The target is T cell receptor alpha variable 8-3.

Target sequence: MLLELIPLLGIHFVLRTARAQSVTQPDIHITVSEGASLELRCNYSYGATPYLFWYVQSPGQGLQLLLKYFSGDTLVQGIKGFEAEFKRSQSSFNLRKPSVHWSDAAEYFCAVG

Starting minibinder sequence: MEEEYRRALLEALGLPPDALVFMASVEPRPDGTLVARPAKEMSDEELAERYRRHEAYLRRAAQ

The predicted pose of the binder on its target:
């Protein structure tokens, strides 16, 4: 019983620590009507200009890269109508979809490198 | 064990060891709206469940 709890507690600590070190998440629910604009926020604390990524994992599917930023134009277009804007002054890479569809229900990940 | 889970997920994504944060679930509601539930709103138990779900994906992808 204790051995089964140790991995679970460790996972919790790592997830909370990673959030504090790499990116910031919003504190509250965001509700949108289908067809409205969706925005998911990502604020990072990495000191240099990082490589930035958004991934999605839809039910029954693997992780899929939506878009990435390494350099160049700060407004990035991705697949499925997603876009993101890199803002160095705000340390942000917020994901946006102008007209959300029910098939966008999924789990979303921000990554910094 | 916790480092193993995190490292496996980052490796599957091709990312540096300090990179990836689960941000939110976007979920459909019966009234036709979508809700984005941020990871900060989730209990430790709910986060662990989502991490186990990603681990299962990683195991499946390795097959």
């Amino acid at each position: 019983m204790l051995l089964e709890l140790i991995p679970l507690l460790g996972i919790h600590f790592v997830l909370r620590t990673a959030r504090a070190q790499s990116v910031t998440q919003p504190d509250i629910h965001i509700t949108v009507s289908e067809g409205a604009s969706l925005e998911l926020r990502c604020n990072y604390s990495y000191g240099a200009t990082p490589y930035l990524f958004w991934y999605v994992q839809s039910p029954g599917q693997g992780l899929q890269l939506l878009l990435k930023y390494f350099s160049g134009d700060t407004l990035v277009q991705g697949i499925k109508g997603f876009e993101a804007e890199f803002k160095r002054s705000q340390s942000s890479f917020n994901l946006r979809k102008p007209s959300v569809h029910w098939s966008d229900a999924a789990e979303y990940f921000c990554a910094v490198g | 064990m916790e480092e193993e889970y995190r490292r496996a997920l980052l490796e599957a994504l091709g990312l540096p060891p300090d990179a990836l944060v689960f941000m939110a679930s976007v979920e459909p509601r019966p009234d036709g709206t979508l809700v984005a539930r941020p990871a900060k709103e989730m209990s430790d138990e709910e986060l662990a469940e989502r991490y186990r779900r990603h681990e299962a994906y990683l195991r499946r992808a390795a097959q």

All structures and binding changes described here are computational predictions, unconfirmed by measurement.

## Step 1: Pro16Phe

The Pro16Phe variant's predicted grip on the target is no tighter or looser than the starting design's. The proline, in a binder loop, rests against target Gly113, whereas the phenylalanine finds no lasting partner. Binder Asp18 takes over the Gly113 contact, which may offset the loss. The starting design is retained.

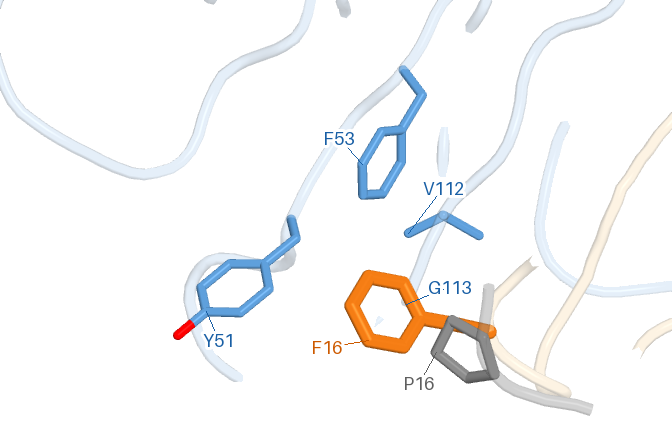
Pro16Phe, with the old side chain in gray, the new one in orange, and target Tyr51, Phe53, Val112 and Gly113 in blue. Here and below, any dashes link polar atoms that lie close in one sampled model; the text goes by what most predictions agree on, which may be fewer bonds.

## Step 2: Met1Ile

Met1Ile is predicted to be neutral for binding. Neither side chain at the binder's N terminus holds a contact with the target. The binder shifts, gaining backbone hydrogen bonding and losing the salt bridge from its Arg53 to target Glu107, changes that may roughly cancel. Met1 stays.

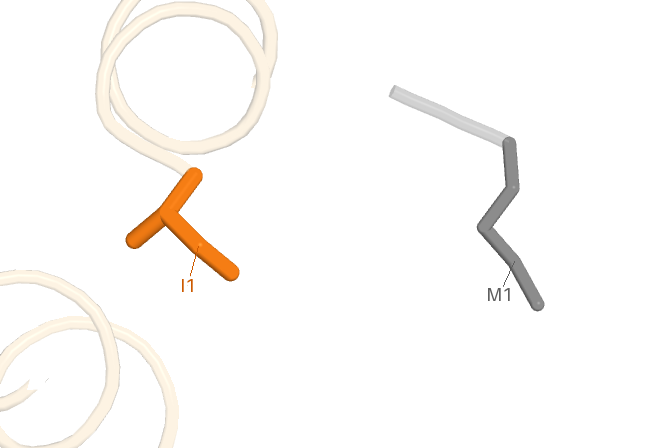
Met1Ile, with the old binder overlaid on the new pose and no target residue near enough to draw.

## Step 3: Leu34Gln

The computed outcome of Leu34Gln is a loss of binding. In the binder's second strand, the leucine makes a backbone hydrogen bond with target Val32 and leans on target Val100. The variant cannot be placed reliably, so its contacts are unknown, but a polar amide plausibly suits this hydrophobic spot poorly. Leu34 stays.

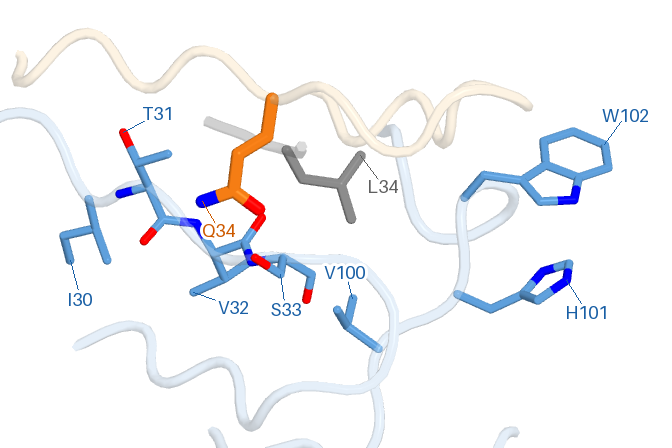
Leu34Gln overlaid on the earlier pose, near target Ile30, Val32, Val100 and Trp102.

## Step 4: Leu20Ile

Modelled binding after Leu20Ile is about the same. The leucine, in the binder's first strand, lies against target Phe109, while the isoleucine only grazes target Cys110 and Ala111. This particular contact with Phe109 therefore seems dispensable. The mutation is not kept.

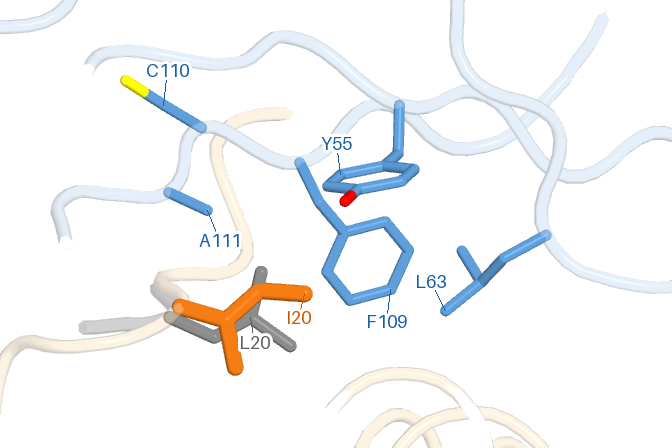
Leu20Ile beside target Tyr55, Leu63, Phe109, Cys110 and Ala111.

## Step 5: Leu13Met

The Leu13Met variant's predicted grip is far tighter than before. From the binder's first helix, the leucine touches target Tyr55 and Leu63; methionine keeps both and also reaches target Phe109. Its longer, flexible side chain probably fits this hydrophobic patch more fully.

The pose also shifts. Binder Leu20 gains a backbone hydrogen bond with target Val112 and binder Phe22 meets target Cys42, while binder Arg53 loses its salt bridge and binder His54 its hydrogen bond to target Gln57. This variant becomes the best design so far.

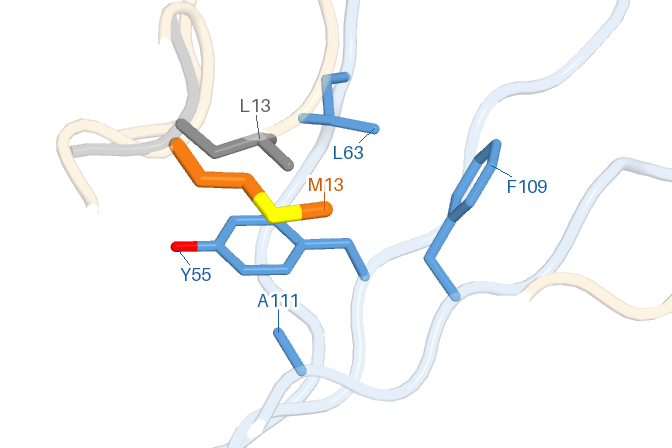
Leu13Met among target Tyr55, Leu63, Phe109 and Ala111.

## Step 6: Phe22Tyr

Phe22Tyr is computed to be neutral relative to the best design so far. Either residue in the binder's first strand forms a backbone hydrogen bond with target Cys110, but tyrosine gives up the packing against target Cys42 and Cys110. The backbone may matter more here than the ring. The mutation is set aside.

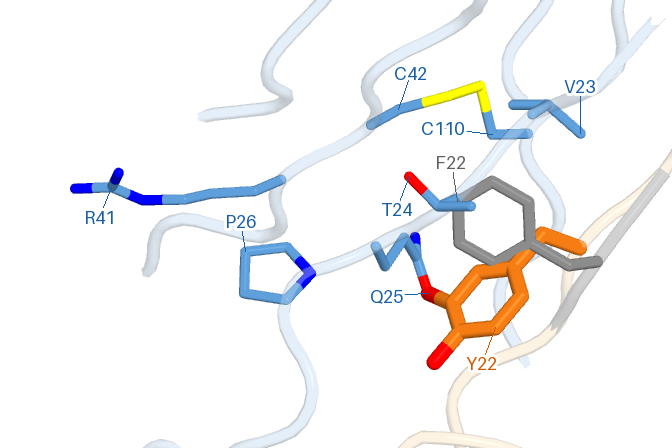
Phe22Tyr near target Val23, Gln25, Cys42 and Cys110.

## Step 7: Ser25Phe

The predicted outcome of Ser25Phe is a large loss of binding. The serine, in the binder's first strand, hydrogen-bonds to target Glu107, whereas phenylalanine merely presses against it. Replacing a small hydroxyl partner with a bulky nonpolar ring probably leaves the carboxylate poorly satisfied. Ser25 stays.

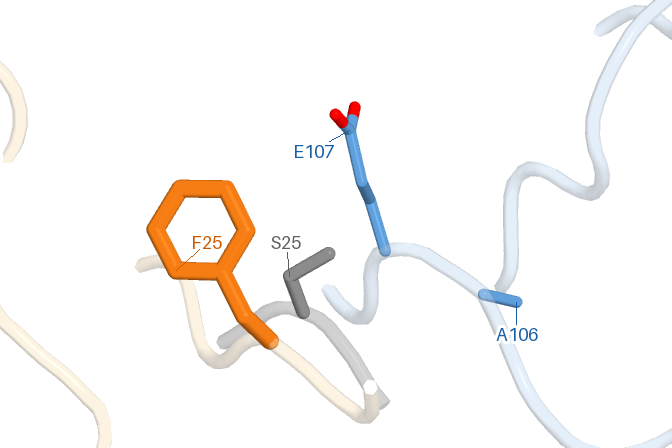
Ser25Phe beside target Ala106 and Glu107.

## Step 8: Met23Phe

Binding after Met23Phe is predicted to be weaker. The methionine, also in the first strand, contacts target Phe109, and the phenylalanine touches target Glu107 as well. Binder Phe22 loses target Cys42, and binder Tyr57 loses target Gln61. A rigid ring may be harder to accommodate here than a flexible chain. The mutation is dropped.

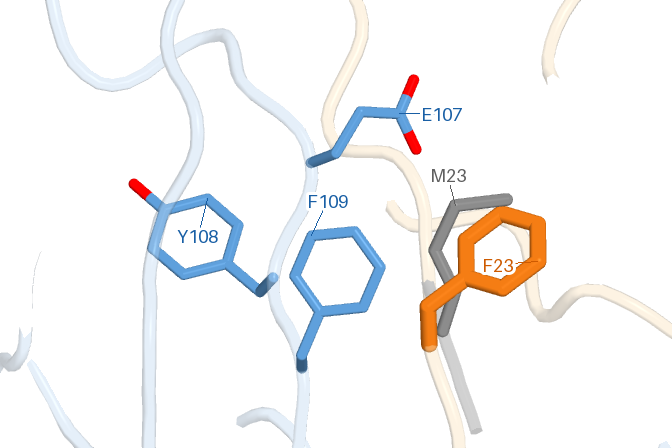
Met23Phe beside target Glu107, Tyr108 and Phe109.

## Step 9: Met23Tyr

The Met23Tyr variant's modelled grip is far looser than before. Tyrosine preserves the contact with target Phe109 and adds a backbone hydrogen bond to target Gln25, while binder Lys40 gains a salt bridge to target Asp27. These contacts do not explain the loss, although both aromatic replacements suggest that a ring fits poorly here. Met23 stays.

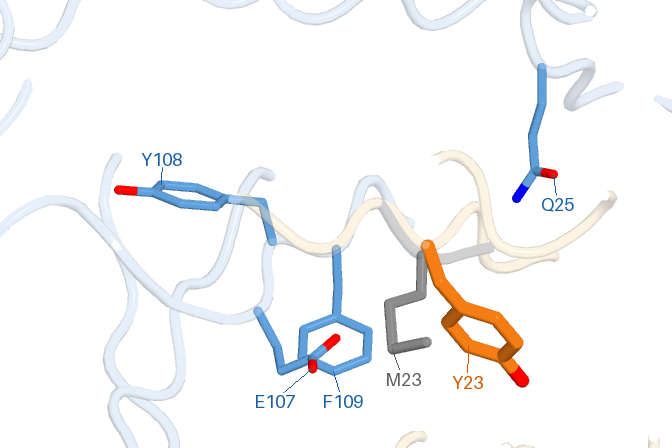
Met23Tyr with target Gln25, Glu107, Tyr108 and Phe109.

## Step 10: His54Tyr

His54Tyr is predicted to be unfavorable for binding. In the binder's second helix, the histidine sits against target Gln57 and Glu107; tyrosine instead meets target Gly62 and Leu63 in a shifted pose. Binder Leu9 and Met13 leave target Phe109, and binder Ser25 loses its hydrogen bond to target Glu107. The larger ring may not fit the histidine's polar niche, and it is not kept.

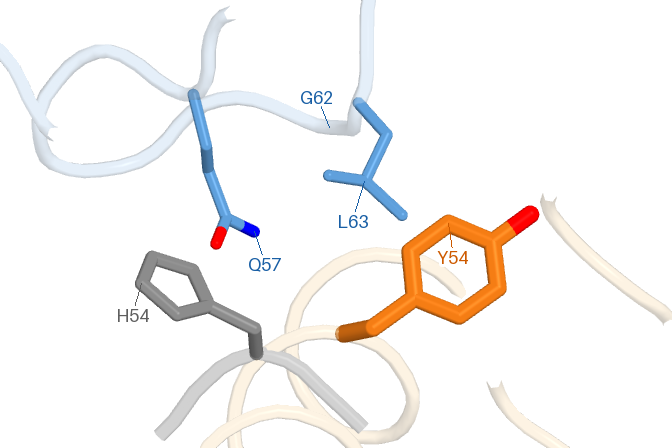
His54Tyr near target Gln57, Gly62 and Leu63, with the old binder overlaid on the new pose.

## Step 11: His54Arg

The computed outcome of His54Arg is a loss of binding. Despite its positive charge, arginine makes no salt bridge with target Glu107, which the histidine touched, and only brushes target Gln57. The binder moves, and its Leu15 replaces its Met13 against target Tyr55 and Leu63. Shape seems to count for more than charge at position 54, and the mutation is dropped.

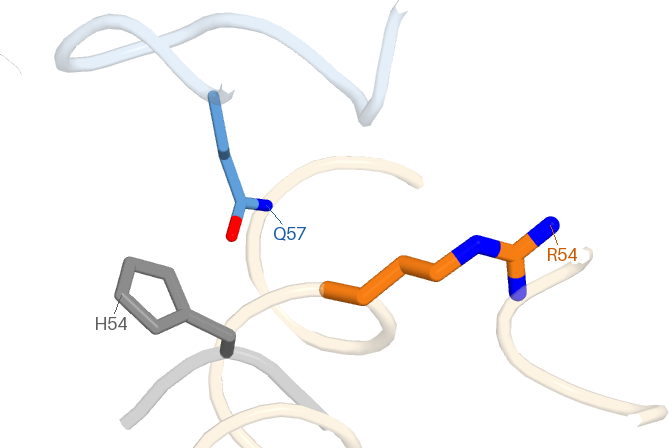
His54Arg near target Gln57, with the old binder overlaid on the new pose.

## Step 12: Leu9Phe

Predicted binding after Leu9Phe is much weaker. The leucine, in the binder's first helix, rests on target Phe109, but the phenylalanine holds no stable contact. In the altered pose, binder Met13 loses target Tyr55 and Phe109, and binder Leu20 loses its backbone bond to target Val112. The extra bulk probably disrupts the hydrophobic cluster. Leu9 stays.

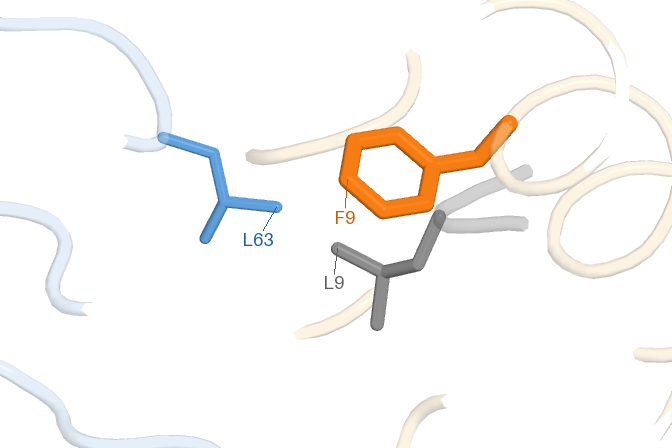
Leu9Phe near target Leu63, with the old binder overlaid on the new pose.

## Step 13: His54Gln

The His54Gln variant's grip is expected to be looser than before. Glutamine trades the histidine's contacts with target Gln57 and Glu107 for target Gly62 and Leu63, hydrogen-bonding to the Leu63 backbone. Binder Leu9 loses target Phe109, and binder Ser25 loses its hydrogen bond. Tyrosine, arginine and glutamine all shift the pose, suggesting that the compact histidine helps seat the binder. His54 stays.

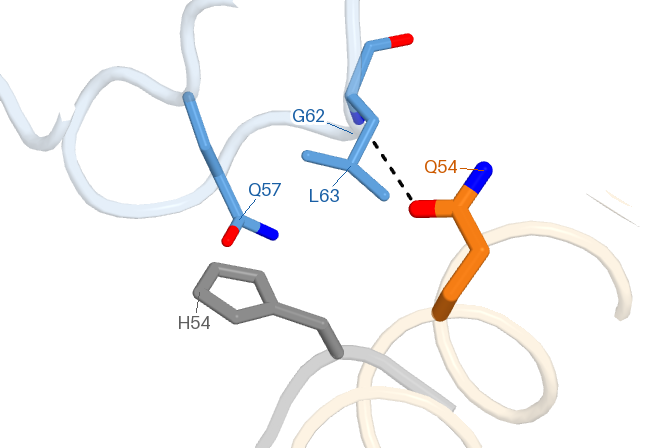
His54Gln near target Gln57, Gly62 and Leu63, with the old binder overlaid on the new pose.

## Step 14: Arg50Phe

Arg50Phe is modelled as unfavorable for binding. The arginine, in the binder's second helix, forms a salt bridge with target Glu107. Phenylalanine cannot do so and lies against target Phe109, which binder Leu9 and Met13 vacate as the pose changes. Binder Ser25 also loses its bond to Glu107. The new aromatic contact apparently does not repay these losses, and Arg50 stays.

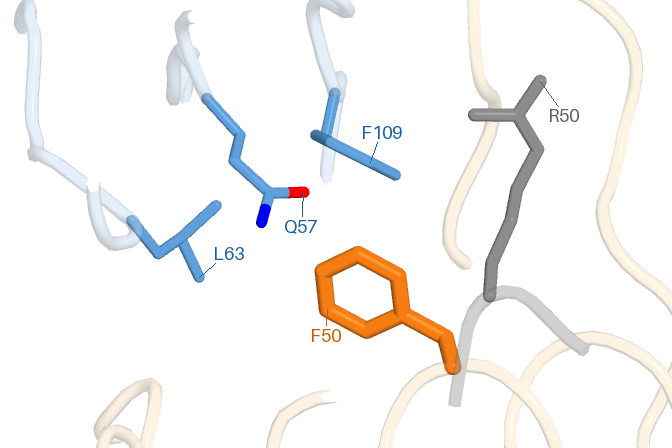
Arg50Phe near target Gln57, Leu63 and Phe109, with the old binder overlaid on the new pose.

## Step 15: Ala24Thr

The predicted outcome of Ala24Thr is a gain in binding. This first-strand position keeps its backbone hydrogen bond with target Tyr108, and binder Arg53 regains its salt bridge to target Glu107. Threonine adds no contact of its own, but β-branched residues favor strands, so it may steady the backbone pairing. The variant, carrying Leu13Met and Ala24Thr, becomes the best design so far.

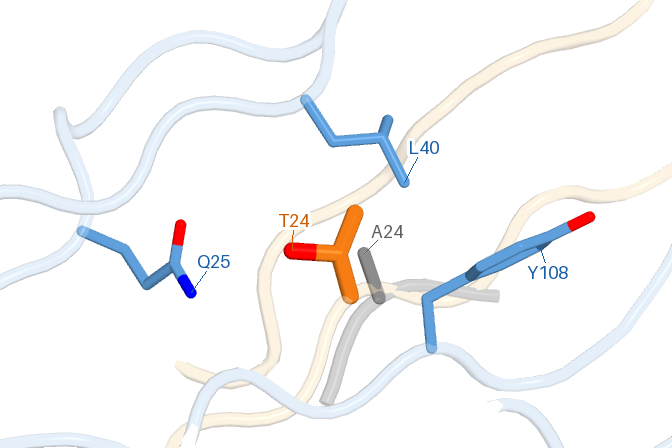
Ala24Thr beside target Gln25, Leu40 and Tyr108.

## Step 16: Phe22Ala and Glu41Ala

Computed binding after Phe22Ala and Glu41Ala together is about the same. Binder position 22 loses its contact with target Ala18 but keeps the backbone bond to target Cys110. Loop position 41 loses its packing with target Ile28 and its hydrogen bond to the backbone of target His29. The binder also resettles, bringing its Leu15 against target Tyr55 and Ala111, so compensation may mask the individual effects. Neither mutation is kept.

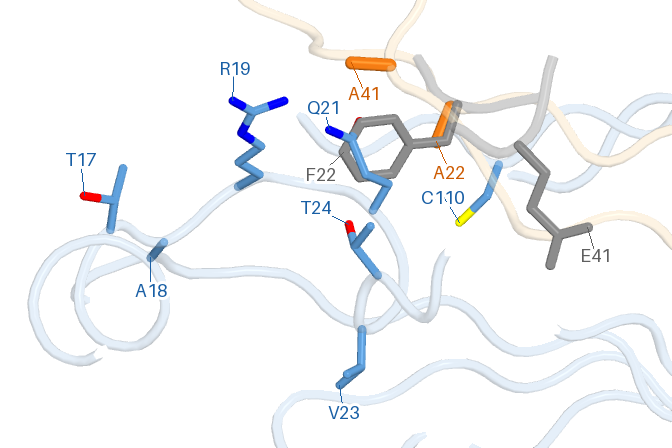
The Phe22Ala and Glu41Ala variant, with target Ala18, Arg19, Val23 and Cys110.

## Step 17: Tyr57Arg

The Tyr57Arg variant's predicted grip is far looser than before. Both side chains reach from the binder's second helix to target Gly60 and Gln61, so the local contacts do not explain the difference. Elsewhere, binder Met13 gains a backbone hydrogen bond to target Tyr55, but binder Ser25 loses its bond to target Glu107, which may contribute. Tyr57 stays.

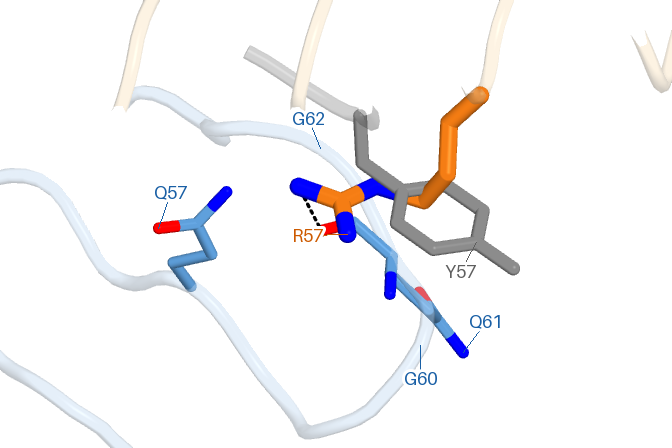
Tyr57Arg beside target Gln57, Gly60, Gln61 and Gly62.

## Step 18: Glu2Ser and Phe22Tyr

Glu2Ser and Phe22Tyr together are predicted to be favorable for binding. Position 2, in the binder's N-terminal loop, has no persistent target contact before or after. Binder position 22 keeps its backbone bond to target Cys110, and its packing moves from target Ala18 to Cys42. Phe22Tyr alone was neutral in an earlier background and Glu2Ser is untested alone, so neither can take the credit. Both are carried forward.

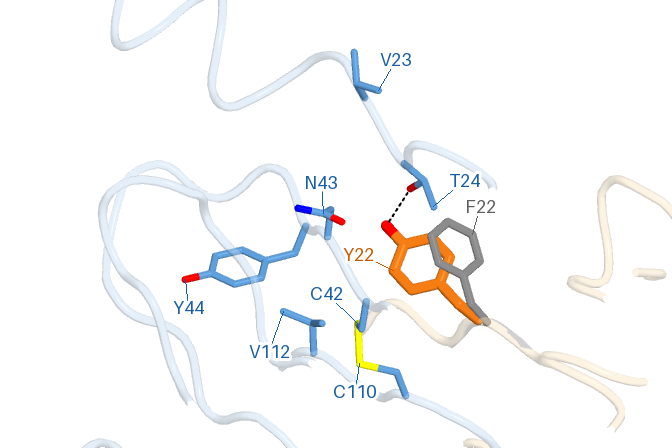
Phe22Tyr near target Val23, Cys42, Tyr44, Cys110 and Val112.

## Final design

The best design overall carries Glu2Ser, Leu13Met, Phe22Tyr and Ala24Thr. It is predicted to bind far better than the starting design, and its interface is modelled with confidence.

Final sequence: MSEEYRRALLEAMGLPPDALVYMTSVEPRPDGTLVARPAKEMSDEELAERYRRHEAYLRRAAQ

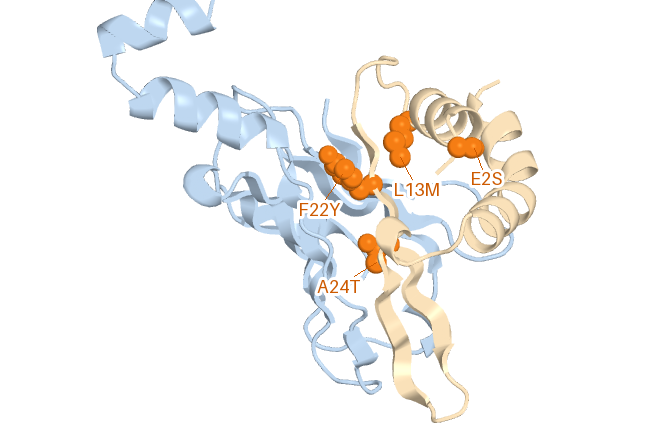
The final complex, with the target in pale blue, the binder in pale orange and the mutated side chains as orange spheres.

## What the predictions favor

The predictions favor a binder that pairs its strands with the target's backbone. Binder positions 20, 22, 24 and 26 bond to target Val112, Cys110, Tyr108 and Ala106, and positions 34 and 36 to target Val32 and Ile30. Positions 20 and 22 tolerate some variation, threonine is preferred to alanine at 24, and hydrophobic leucine to glutamine at 34.

The target patch of Tyr55, Leu63 and Phe109 is best served by nonaromatic hydrophobic side chains: leucine at binder position 9 and flexible methionines at 13 and 23. Target Glu107 favors polar and positive partners, supplied by binder Ser25, Arg50, Arg53 and His54. Binder position 57, beside target Gly60 and Gln61, does much better with tyrosine than with arginine.

The changes to avoid are aromatic rings at binder positions 9, 23, 25 and 50, and tyrosine, arginine or glutamine in place of His54. Several of these create new contacts yet weaken predicted binding, often while disturbing the arrangement around target Glu107 and Phe109.